The starting design is a 125-residue nanobody set against an AIDA repeat-containing protein from Escherichia coli, and the modelling cannot place it on that target with any confidence. Every structure and binding outcome here is computed, and nothing has been measured.

Target sequence: INTDIVSGLQQIMANGTAEGSIINGGSQVVNEGGLAENSVLNDGGTLDVREKGSATGIQQSSQGALVATTRATRVTGTRADGVAFSIEQGAANNILLANGGVLTVESDTSSDKTQVNMGGREIVKTKATATGRTLTGGEQIVEGVANETTINDGGI

Starting nanobody sequence: QVQLVESGGGSVQAGGSLRLSCAASGSTSRIRSMGWFRQAPGKEREGVAALETLLGTTYYADSVKGRFTVSLDNAKNTVYLQMNSLKPEDTALYYCAATRFPYDDLLSPKLYDYWGQGTQVTVSA

Predicted complex (target, then binder):
Amino acid sequence: INTDIVSGLQQIMANGTAEGSIINGGSQVVNEGGLAENSVLNDGGTLDVREKGSATGIQQSSQGALVATTRATRVTGTRADGVAFSIEQGAANNILLANGGVLTVESDTSSDKTQVNMGGREIVKTKATATGRTLTGGEQIVEGVANETTINDGGI
Amino acid sequence: QVQLVESGGGSVQAGGSLRLSCAASGSTSRIRSMGWFRQAPGKEREGVAALETLLGTTYYADSVKGRFTVSLDNAKNTVYLQMNSLKPEDTALYYCAATRFPYDDLLSPKLYDYWGQGTQVTVSA
């Protein structure tokens, strides 16, 4: 494992706030109680919103890796195709996962219309429900319930 | 593809120490977590210790906290498991594992993409 794993890192700690970050191949991590506003998540970058972290106003490129959990306090933004996405109160909607992106749908929470492209992964925990997913080159790990899944070109 | 090769297993008396190594090779640039898992005969594979490589955060099963230490040498792409104060209950086949995805439950074997062949650790009373 090389320096790529630990380099180019910005952490936002509890009560910390970052505004207008541009993520171009490094990583922004929003820990519990942290807030990132208006981050631009470009191809090759990673934005990782941990449990009880918040990130709002995200502008996500098609290959920007969003890593998030339904136990985040709030994750909102716009995908490169103009579709708004959100995680609020344990419900994820329209999340785009590509190039290392991960959505963990925690127990007793839900996701709807997750788009899982190549390099993306949606994890559906026991007692969680994922509905309306599209798998285009991406993958899912389902311990809970998955409904109305559409599988395209290499999805699994 | 990522290849993981464990070494350092063996037999030791209770109270002894062993150090396991896991060398990673191949397409390692996006490895986000590495961990150690073990499986005793008749039991399910369980997480022992893991390291999230982005932040350096370590995770331990309750049964090994205070006795085992996981660490990473980035220059050698090698993760280590230092096992001290070994007990007969630690006897198992130990596996190194890696994933390209950062998860909040790094001791769950279901979340790991790459696995080594395993190295046997036997602790006699």
């Amino acid at each position: 494992i090389n320096t790529d794993i630990v380099s180019g890192l910005q952490q936002i700690m509890a009560n910390g706030t970052a505004e207008g970050s541009i993520i171009n191949g490094g990583s922004q991590v929003v820990n519990e109680g942290g807030l990132a506003e208006n981050s631009v998540l470009n191809d090759g970058g990673t934005l990782d919103v941990r449990e009880k972290g918040s990130a709002t106003g995200i502008q996500q490129s098609s290959q920007g890796a969003l890593v998030a959990t339904t136990r985040a306090t709030r994750v909102t933004g716009t995908r490169a195709d103009g579709v708004a996405f959100s995680i609020e109160q344990g419900a994820a909607n329209n999340i785009l996962l590509a190039n290392g992106g991960v959505l963990t749908v925690e127990s007793d929470t839900s996701s709807d219309k997750t788009q899982v492209n190549m390099g993306g992964r949606e994890i559906v925990k026991t007692k969680a429900t994922a509905t309306g997913r599209t798998l285009t080159g991406g993958e899912q790990i389902v311990e809970g319930v998955a409904n109305e899944t559409t599988i395209n070109d290499g999805g699994i | 593809q990522v290849q993981l090769v464990e070494s350092g297993g063996g037999s030791v008396q209770a109270g002894g120490s062993l150090r396991l190594s896991c060398a990673a090779s191949g397409s390692t640039s996006r490895i986000r977590s590495m961990g150690w898992f073990r499986q005793a005969p008749g039991k399910e594979r369980e997480g022992v210790a893991a390291l999230e490589t982005l932040l350096g955060t370590t995770y331990y099963a309750d049964s090994v906290k205070g006795r085992f230490t996981v660490s990473l040498d980035n220059a050698k792409n090698t993760v280590y498991l230092q096992m001290n104060s070994l007990k007969p209950e630690d006897t198992a086949l130990y596996y190194c594992a890696a994933t390209r995805f950062p998860y909040d439950d790094l001791l769950s074997p279901k979340l790991y993409d790459y696995w080594g062949q395993g190295t046997q650790v036997t602790v006699s009373a």

Numbering runs sequentially along each chain, without an antibody numbering scheme. Mutations are always in the nanobody, and each variant is compared with the parent sequence, the best design up to that point.

Thr28Ile/Ile31Arg, in CDR1, leaves predicted affinity about where it was. The loop trades a small hydroxyl for a hydrophobic branch and gains a positive charge. Neither parent nor variant has a reliable placement, so there are no contacts to interpret, and the parent sequence stays.

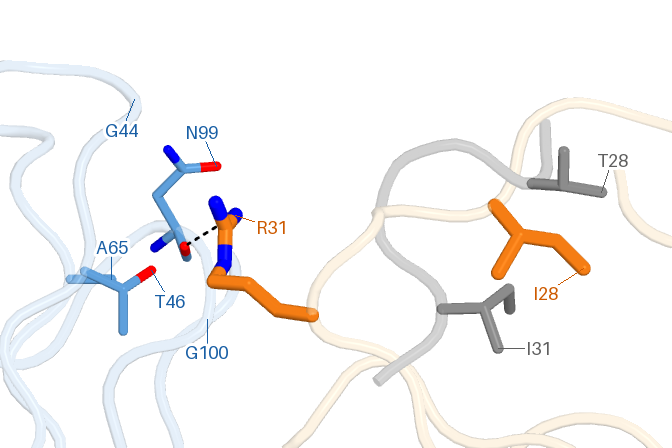
Thr28Ile/Ile31Arg near target Thr46, Ala65 and Asn99, with the old binder laid onto the new pose; in close-ups, old side chains are gray, new ones orange and target residues blue. Dashes in these pictures mark polar contacts in a single prediction; a bond that most other predictions lack is treated as absent in the text.

Lys110His, in CDR3, makes no real difference to predicted binding. A long, flexible cation becomes a shorter, mostly neutral ring, but the nanobody's position remains uncertain and the mutation is dropped.

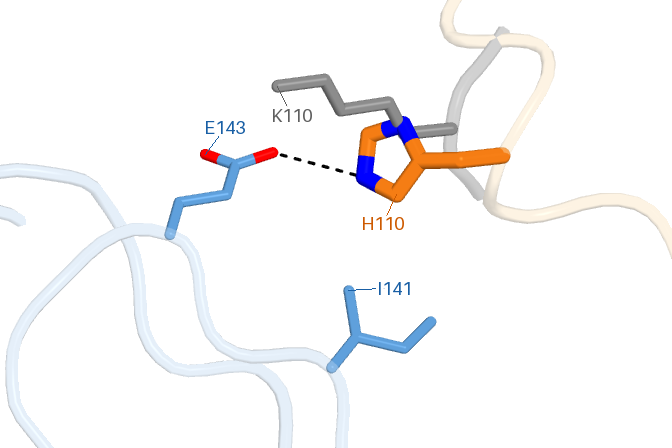
Lys110His with target Ile141 and Glu143.

With Phe101Gln/Asp104Lys, the modelled interaction is essentially unchanged. CDR3 loses an aromatic ring and has one charge reversed, yet still finds no definite site. The parent sequence is retained.

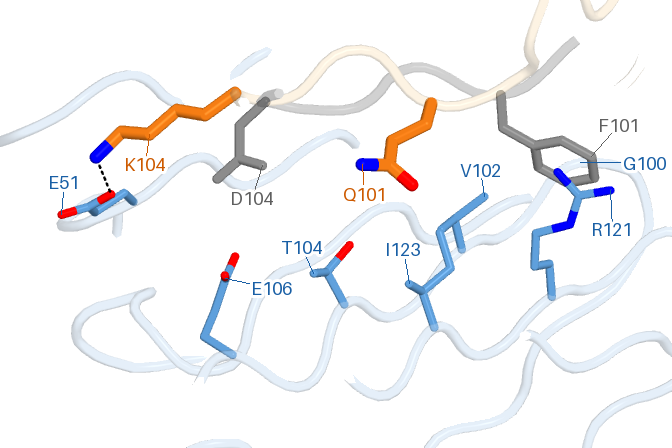
Phe101Gln/Asp104Lys with target Glu51, Val102, Glu106 and Arg121.

Pro102Gly/Tyr103Trp also holds predicted affinity level. Glycine frees the CDR3 backbone that proline restrained, and tryptophan offers a broader ring next door. Together they do not settle the pose, and neither is kept.

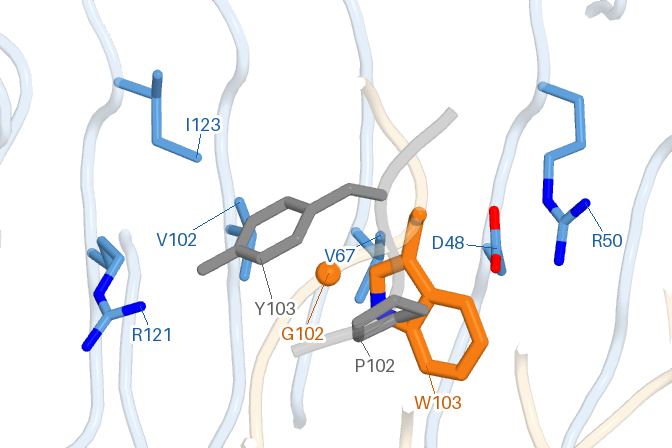
Pro102Gly/Tyr103Trp with target Arg50, Val67, Val102 and Arg121.

Leu55Glu/Asp104Glu is predicted to weaken binding. It puts a negative charge in place of a CDR2 leucine and lengthens an acidic side chain in CDR3. Without a dependable pose, the loss cannot be traced to either mutation, and both are discarded.

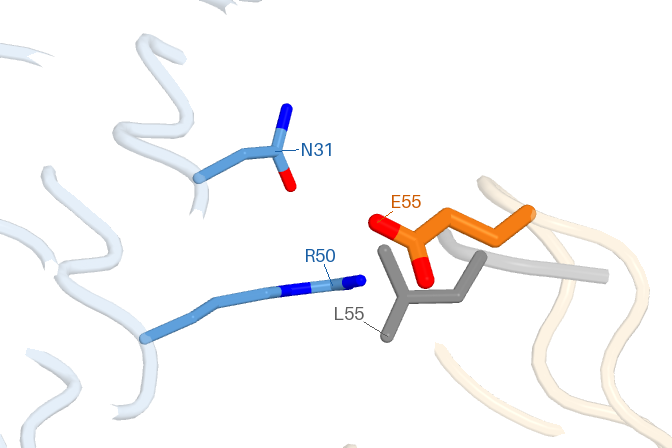
Leu55Glu with target Asn31 and Arg50, the old binder laid onto the new pose.

For Leu55Tyr/Asp113Tyr, predicted affinity falls. The CDR2 leucine becomes a bulkier, partly polar ring, while CDR3 gives up a negative charge. The placement is again too uncertain to explain the result, and the parent sequence stands.

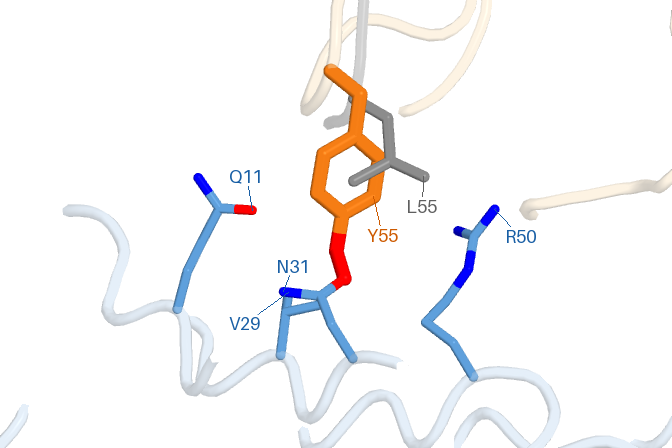
Leu55Tyr with target Gln11, Val29, Asn31 and Arg50, the old binder laid onto the new pose.

Leu55Gln/Lys110Tyr makes the modelled interaction weaker, still with no trustworthy pose, and is set aside. Acidic, aromatic and neutral polar replacements for Leu55 have now each accompanied a decline. This suggests that an aliphatic side chain suits the position, although every replacement came with a second mutation.

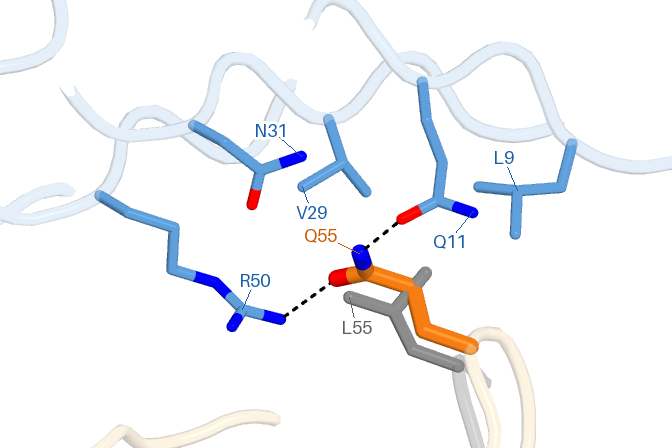
Leu55Gln with target Leu9, Gln11, Val29 and Arg50.

Phe101Ile has no appreciable effect on predicted affinity. Exchanging a flat CDR3 ring for a branched hydrophobic group leaves the binding site unresolved, so Phe101 remains.

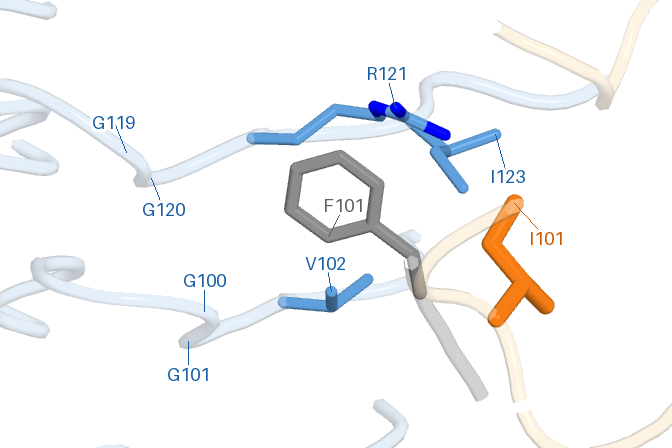
Phe101Ile with target Gly100, Val102, Gly119 and Arg121.

Glu52Asp/Phe101Tyr is predicted to strengthen binding, and the nanobody now takes up a definable position. Its Tyr101 lies against target Gly100, Val102, Gly119 and Arg121, and hydrogen bonds to the backbone of Gly119. Glycines leave backbone exposed, which suits a flat ring carrying a hydroxyl, a combination that phenylalanine, isoleucine and glutamine all lack. The shortened CDR2 residue, Asp52, has no consistent partner on the target. Tyrosine is therefore the likelier source of the gain, though it is not tested alone. Both mutations enter the parent sequence.

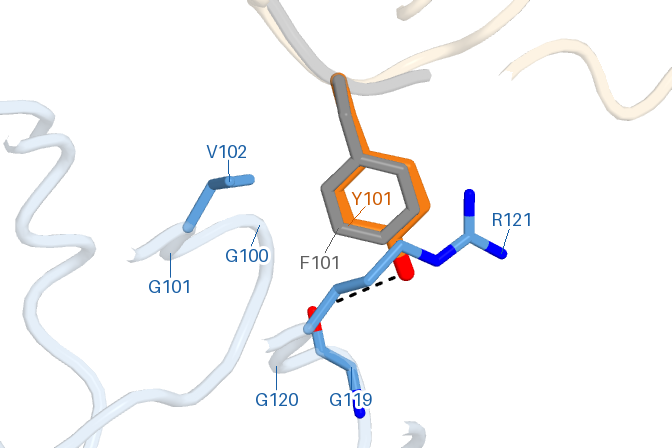
Phe101Tyr with target Gly100, Val102, Gly119 and Arg121.

With Tyr59Phe/Tyr101His, predicted affinity decreases. In CDR2, Tyr59 only grazes target Arg50, and phenylalanine makes no lasting contact. The larger change is in CDR3, where histidine keeps the contact with target Val102 but loses the rest of the tyrosine's footprint, including the bond to Gly119. Binder Tyr103 also leaves target Val102. Binder Leu111 gains a backbone hydrogen bond to target Arg121, while binder Asp113 comes close to the like-charged target Glu139. The shorter ring probably cannot span the glycine-rich patch, and the variant is not kept.

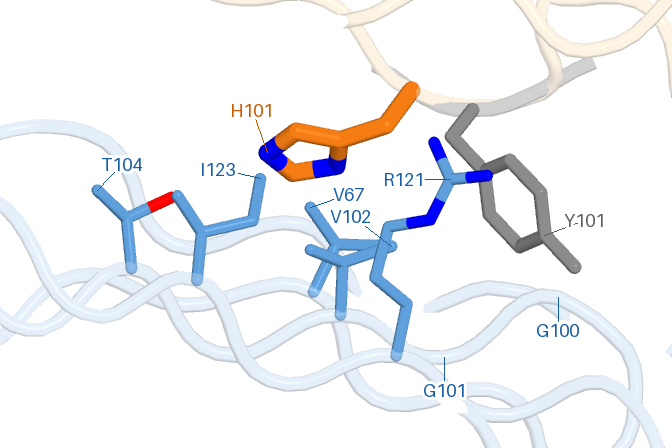
Tyr101His with target Gly100, Val102 and Arg121.

Predicted affinity rises with Pro102Tyr/Asp105Tyr, both in CDR3. The proline rests on target Val67; the tyrosine keeps that contact and also reaches target Arg50, lying against it and forming a hydrogen bond. An aromatic ring with a hydroxyl suits arginine's flat, polar end. Binder Asp105 only brushes target Lys125, and its replacement has no stable contact in this model.

Elsewhere, binder Leu54 meets target Ser27, binder Arg100 meets target Asn99, and binder Arg32 moves away from the positive charge of target Arg50, although binder Leu55 loses target Leu9 and Gln11. The contacts point toward Tyr102 without separating the two mutations, and both are carried forward.

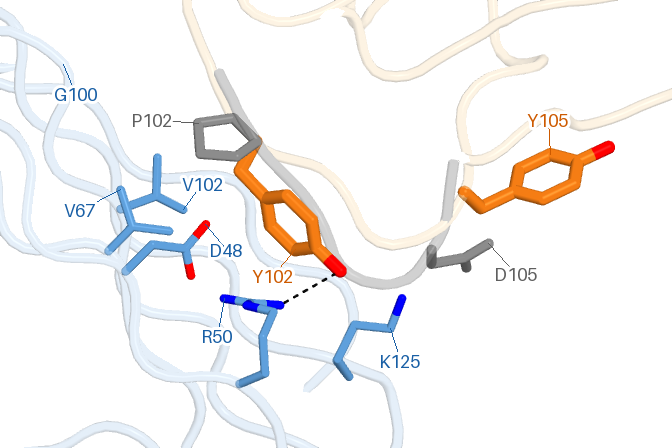
Pro102Tyr/Asp105Tyr with target Arg50, Val67 and Lys125.

Tyr103Ser makes the modelled interaction stronger. The CDR3 tyrosine hydrogen bonds to target Arg121 and leans on Ile123, whereas serine gives up both and hydrogen bonds to Thr104 on a target strand. CDR2 gains too: Asp52 forms a salt bridge with target Arg50, and Leu55 returns to target Leu9. In exchange, binder Tyr102 loses target Val67 and its hydrogen bond to Arg50, and binder Arg32 again sits near that arginine. A plausible reading is that a small side chain lets the nanobody seat itself more favorably, which outweighs the ring's own contacts. Ser103 joins the parent sequence.

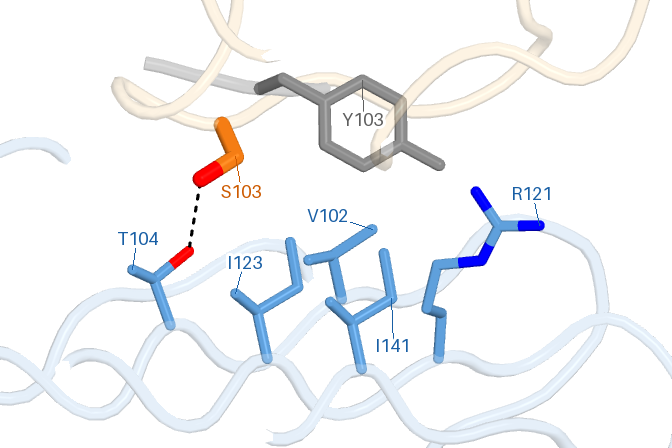
Tyr103Ser with target Thr104, Arg121 and Ile123.

Arg100Asn leaves the modelled interaction about as strong as before. The CDR3 arginine lies along target Asn99 and hydrogen bonds to both its side chain and its backbone, while the shorter asparagine holds no regular contact. New contacts may compensate: binder Leu55 touches target Arg50, binder Tyr102 regains its hydrogen bond to that residue, and binder Lys110 rests against target Glu143. Arg100 stays, but its hydrogen bonds appear dispensable.

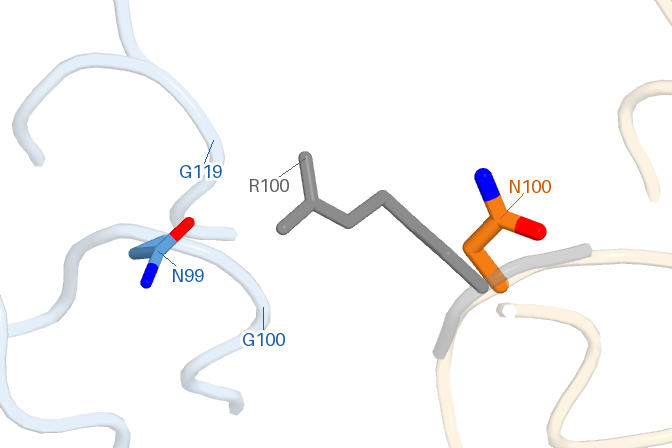
Arg100Asn with target Asn99, Gly100 and Gly119.

Asp113Ser lowers predicted affinity. This CDR3 aspartate forms a salt bridge with target Arg121, despite lying near the negative target Glu139, and the uncharged serine scarcely reaches the arginine. The salt bridge from binder Asp52 to target Arg50 also disappears. Restoring the hydrogen bond from binder Tyr102 to target Arg50 and moving binder Asp104 away from target Glu51 do not make up the difference. The charge pair with Arg121 seems to be worth more than the nearby repulsion costs, so Asp113 is retained.

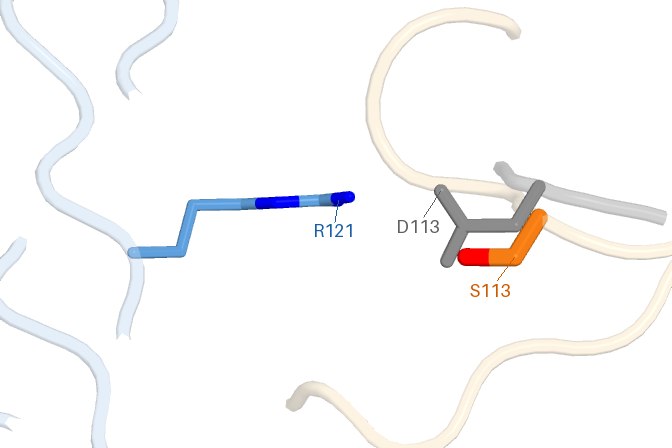
Asp113Ser with target Arg121.

With Leu54Ser/Arg100His, predicted affinity falls sharply, and the nanobody can no longer be placed reliably. In the parent, Leu54 of CDR2 sits against target Leu9, a hydrophobic pairing that serine cannot reproduce, and binder Arg100 engages target Asn99. Because asparagine is tolerated at position 100, suspicion falls mainly on the loss of Leu54, though histidine could bring problems of its own. Neither mutation is kept.

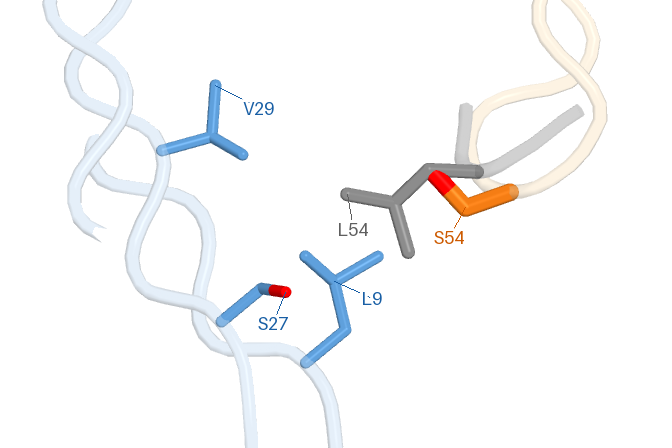
Leu54Ser with target Leu9, Ser27 and Val29, the variant laid onto the earlier design's pose.

Arg100Asn/Lys110Leu produces little change in predicted affinity. Binder position 100 again lets go of target Asn99. Binder Lys110 lies on target Ile141 and forms a salt bridge with Glu143; leucine touches both but has no charge to pair. Binder Leu55 and Tyr102 gain contacts with target Arg50, and Tyr102 recovers target Val67, while binder Tyr105 loses the contact it has with target Ile123 in the parent. Since Arg100Asn alone is also neutral, the salt bridge from position 110 looks replaceable by nonpolar contact. The parent sequence is unchanged.

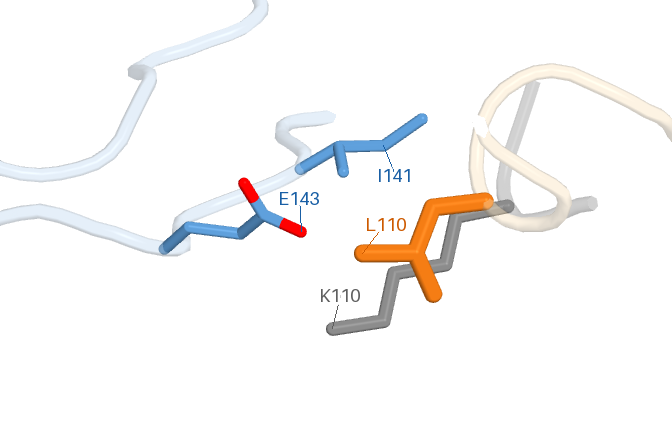
Lys110Leu with target Ile141 and Glu143.

Ser103Asn/Leu111Ile, in CDR3, is predicted to weaken binding greatly. Asparagine loses the serine's hydrogen bond to target Thr104 and only skims Ile123, while isoleucine preserves the backbone hydrogen bond from position 111 to target Arg121. Binder Tyr101 and Tyr102 pick up contacts and binder Arg32 moves clear of target Arg50, but CDR2 loses both the Asp52 salt bridge and the contact between Leu55 and target Leu9. This largely reverses the rearrangement seen with Tyr103Ser, which suggests that position 103 needs to be small. An effect of the branched isoleucine on loop shape cannot be excluded. The variant is discarded.

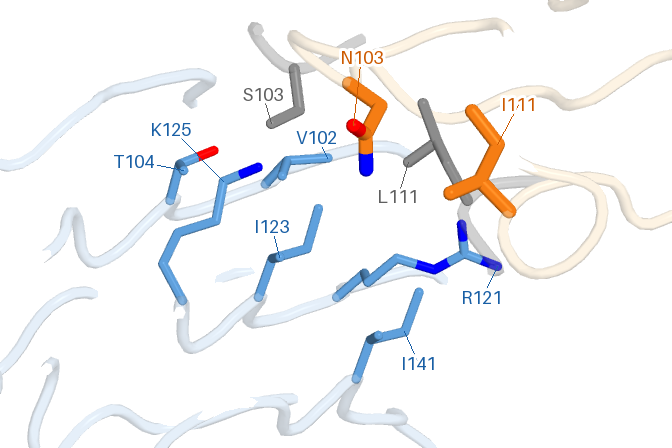
Ser103Asn/Leu111Ile with target Thr104, Arg121 and Ile123.

Asp104Ser/Ser108Glu, also in CDR3, makes the modelled interaction much weaker. Binder Asp104 forms a salt bridge with target Lys125, although target Glu51 and Glu106 are close by. Serine removes attraction and repulsion alike, making only marginal contact with Glu106. Binder Ser108 has no persistent contact, and glutamate there brings a negative charge near target Glu143. The hydrogen bond from binder Ser103 to target Thr104 is lost as well. The broken salt bridge and the new repulsion may both contribute, and the parent sequence stands.

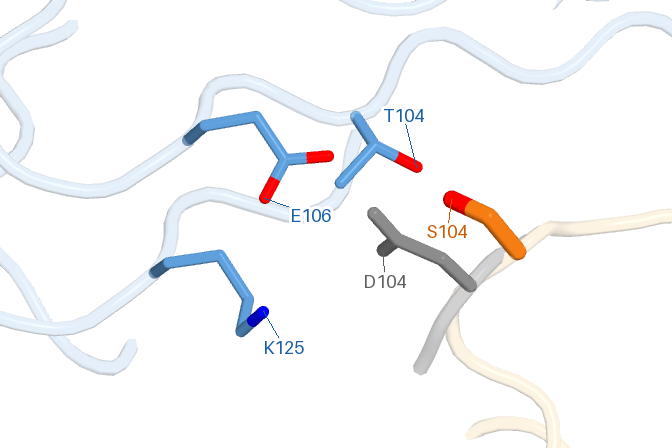
Asp104Ser with target Thr104, Glu106 and Lys125.

The best design overall is Glu52Asp/Phe101Tyr/Pro102Tyr/Tyr103Ser/Asp105Tyr. Its predicted affinity is far higher than that of the starting design, and its interface is modelled with moderate confidence.

Final nanobody sequence: QVQLVESGGGSVQAGGSLRLSCAASGSTSRIRSMGWFRQAPGKEREGVAALDTLLGTTYYADSVKGRFTVSLDNAKNTVYLQMNSLKPEDTALYYCAATRYYSDYLLSPKLYDYWGQGTQVTVSA

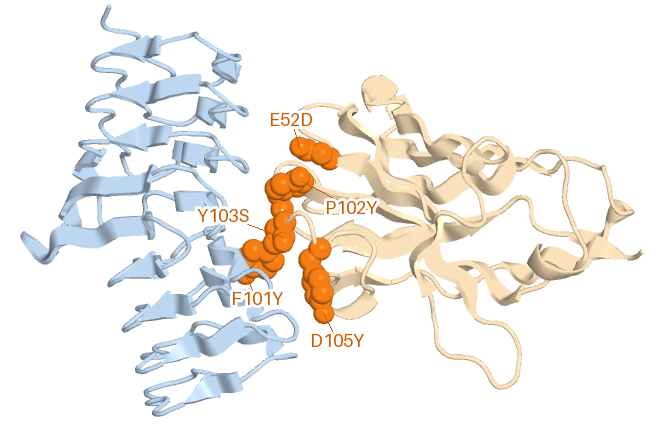
The whole final complex, with the target in pale blue, the nanobody in pale orange and the side chains that differ from the start as orange spheres.

For this target, the predictions favor a CDR3 that combines aromatic rings with one small polar residue. They favor tyrosine at binder position 101, covering target Gly100, Val102 and Arg121 and bonding to the Gly119 backbone, and serine at 103, bonding to target Thr104. Binder Tyr102 lies against target Arg50, and in the final model binder Tyr105 contacts target Ile123 and Lys125 and hydrogen bonds to Glu143, though these two tyrosines are only tested together. In CDR2, the models prefer leucines at 54 and 55 over the strand surface around target Leu9, with Leu55 extending to Gln11 and Val29.

Around this core, the predictions favor acidic binder residues facing the target's positive charges: Asp113 with Arg121, which has the most direct support, Asp52 with Arg50, and Asp104 with Lys125. CDR1 adds a hydrogen bond from Arg30 to target Asn99 and a salt bridge from Arg32 to target Asp48, both untested. Binder positions 100 and 110 appear more forgiving, accepting asparagine and leucine respectively. The changes to avoid, on evidence that mostly comes from paired mutations, are polar replacements for the CDR2 leucines, a shorter ring at 101, a larger side chain at 103, loss of the charge at 104 or 113, and a new acidic residue beside target Glu143.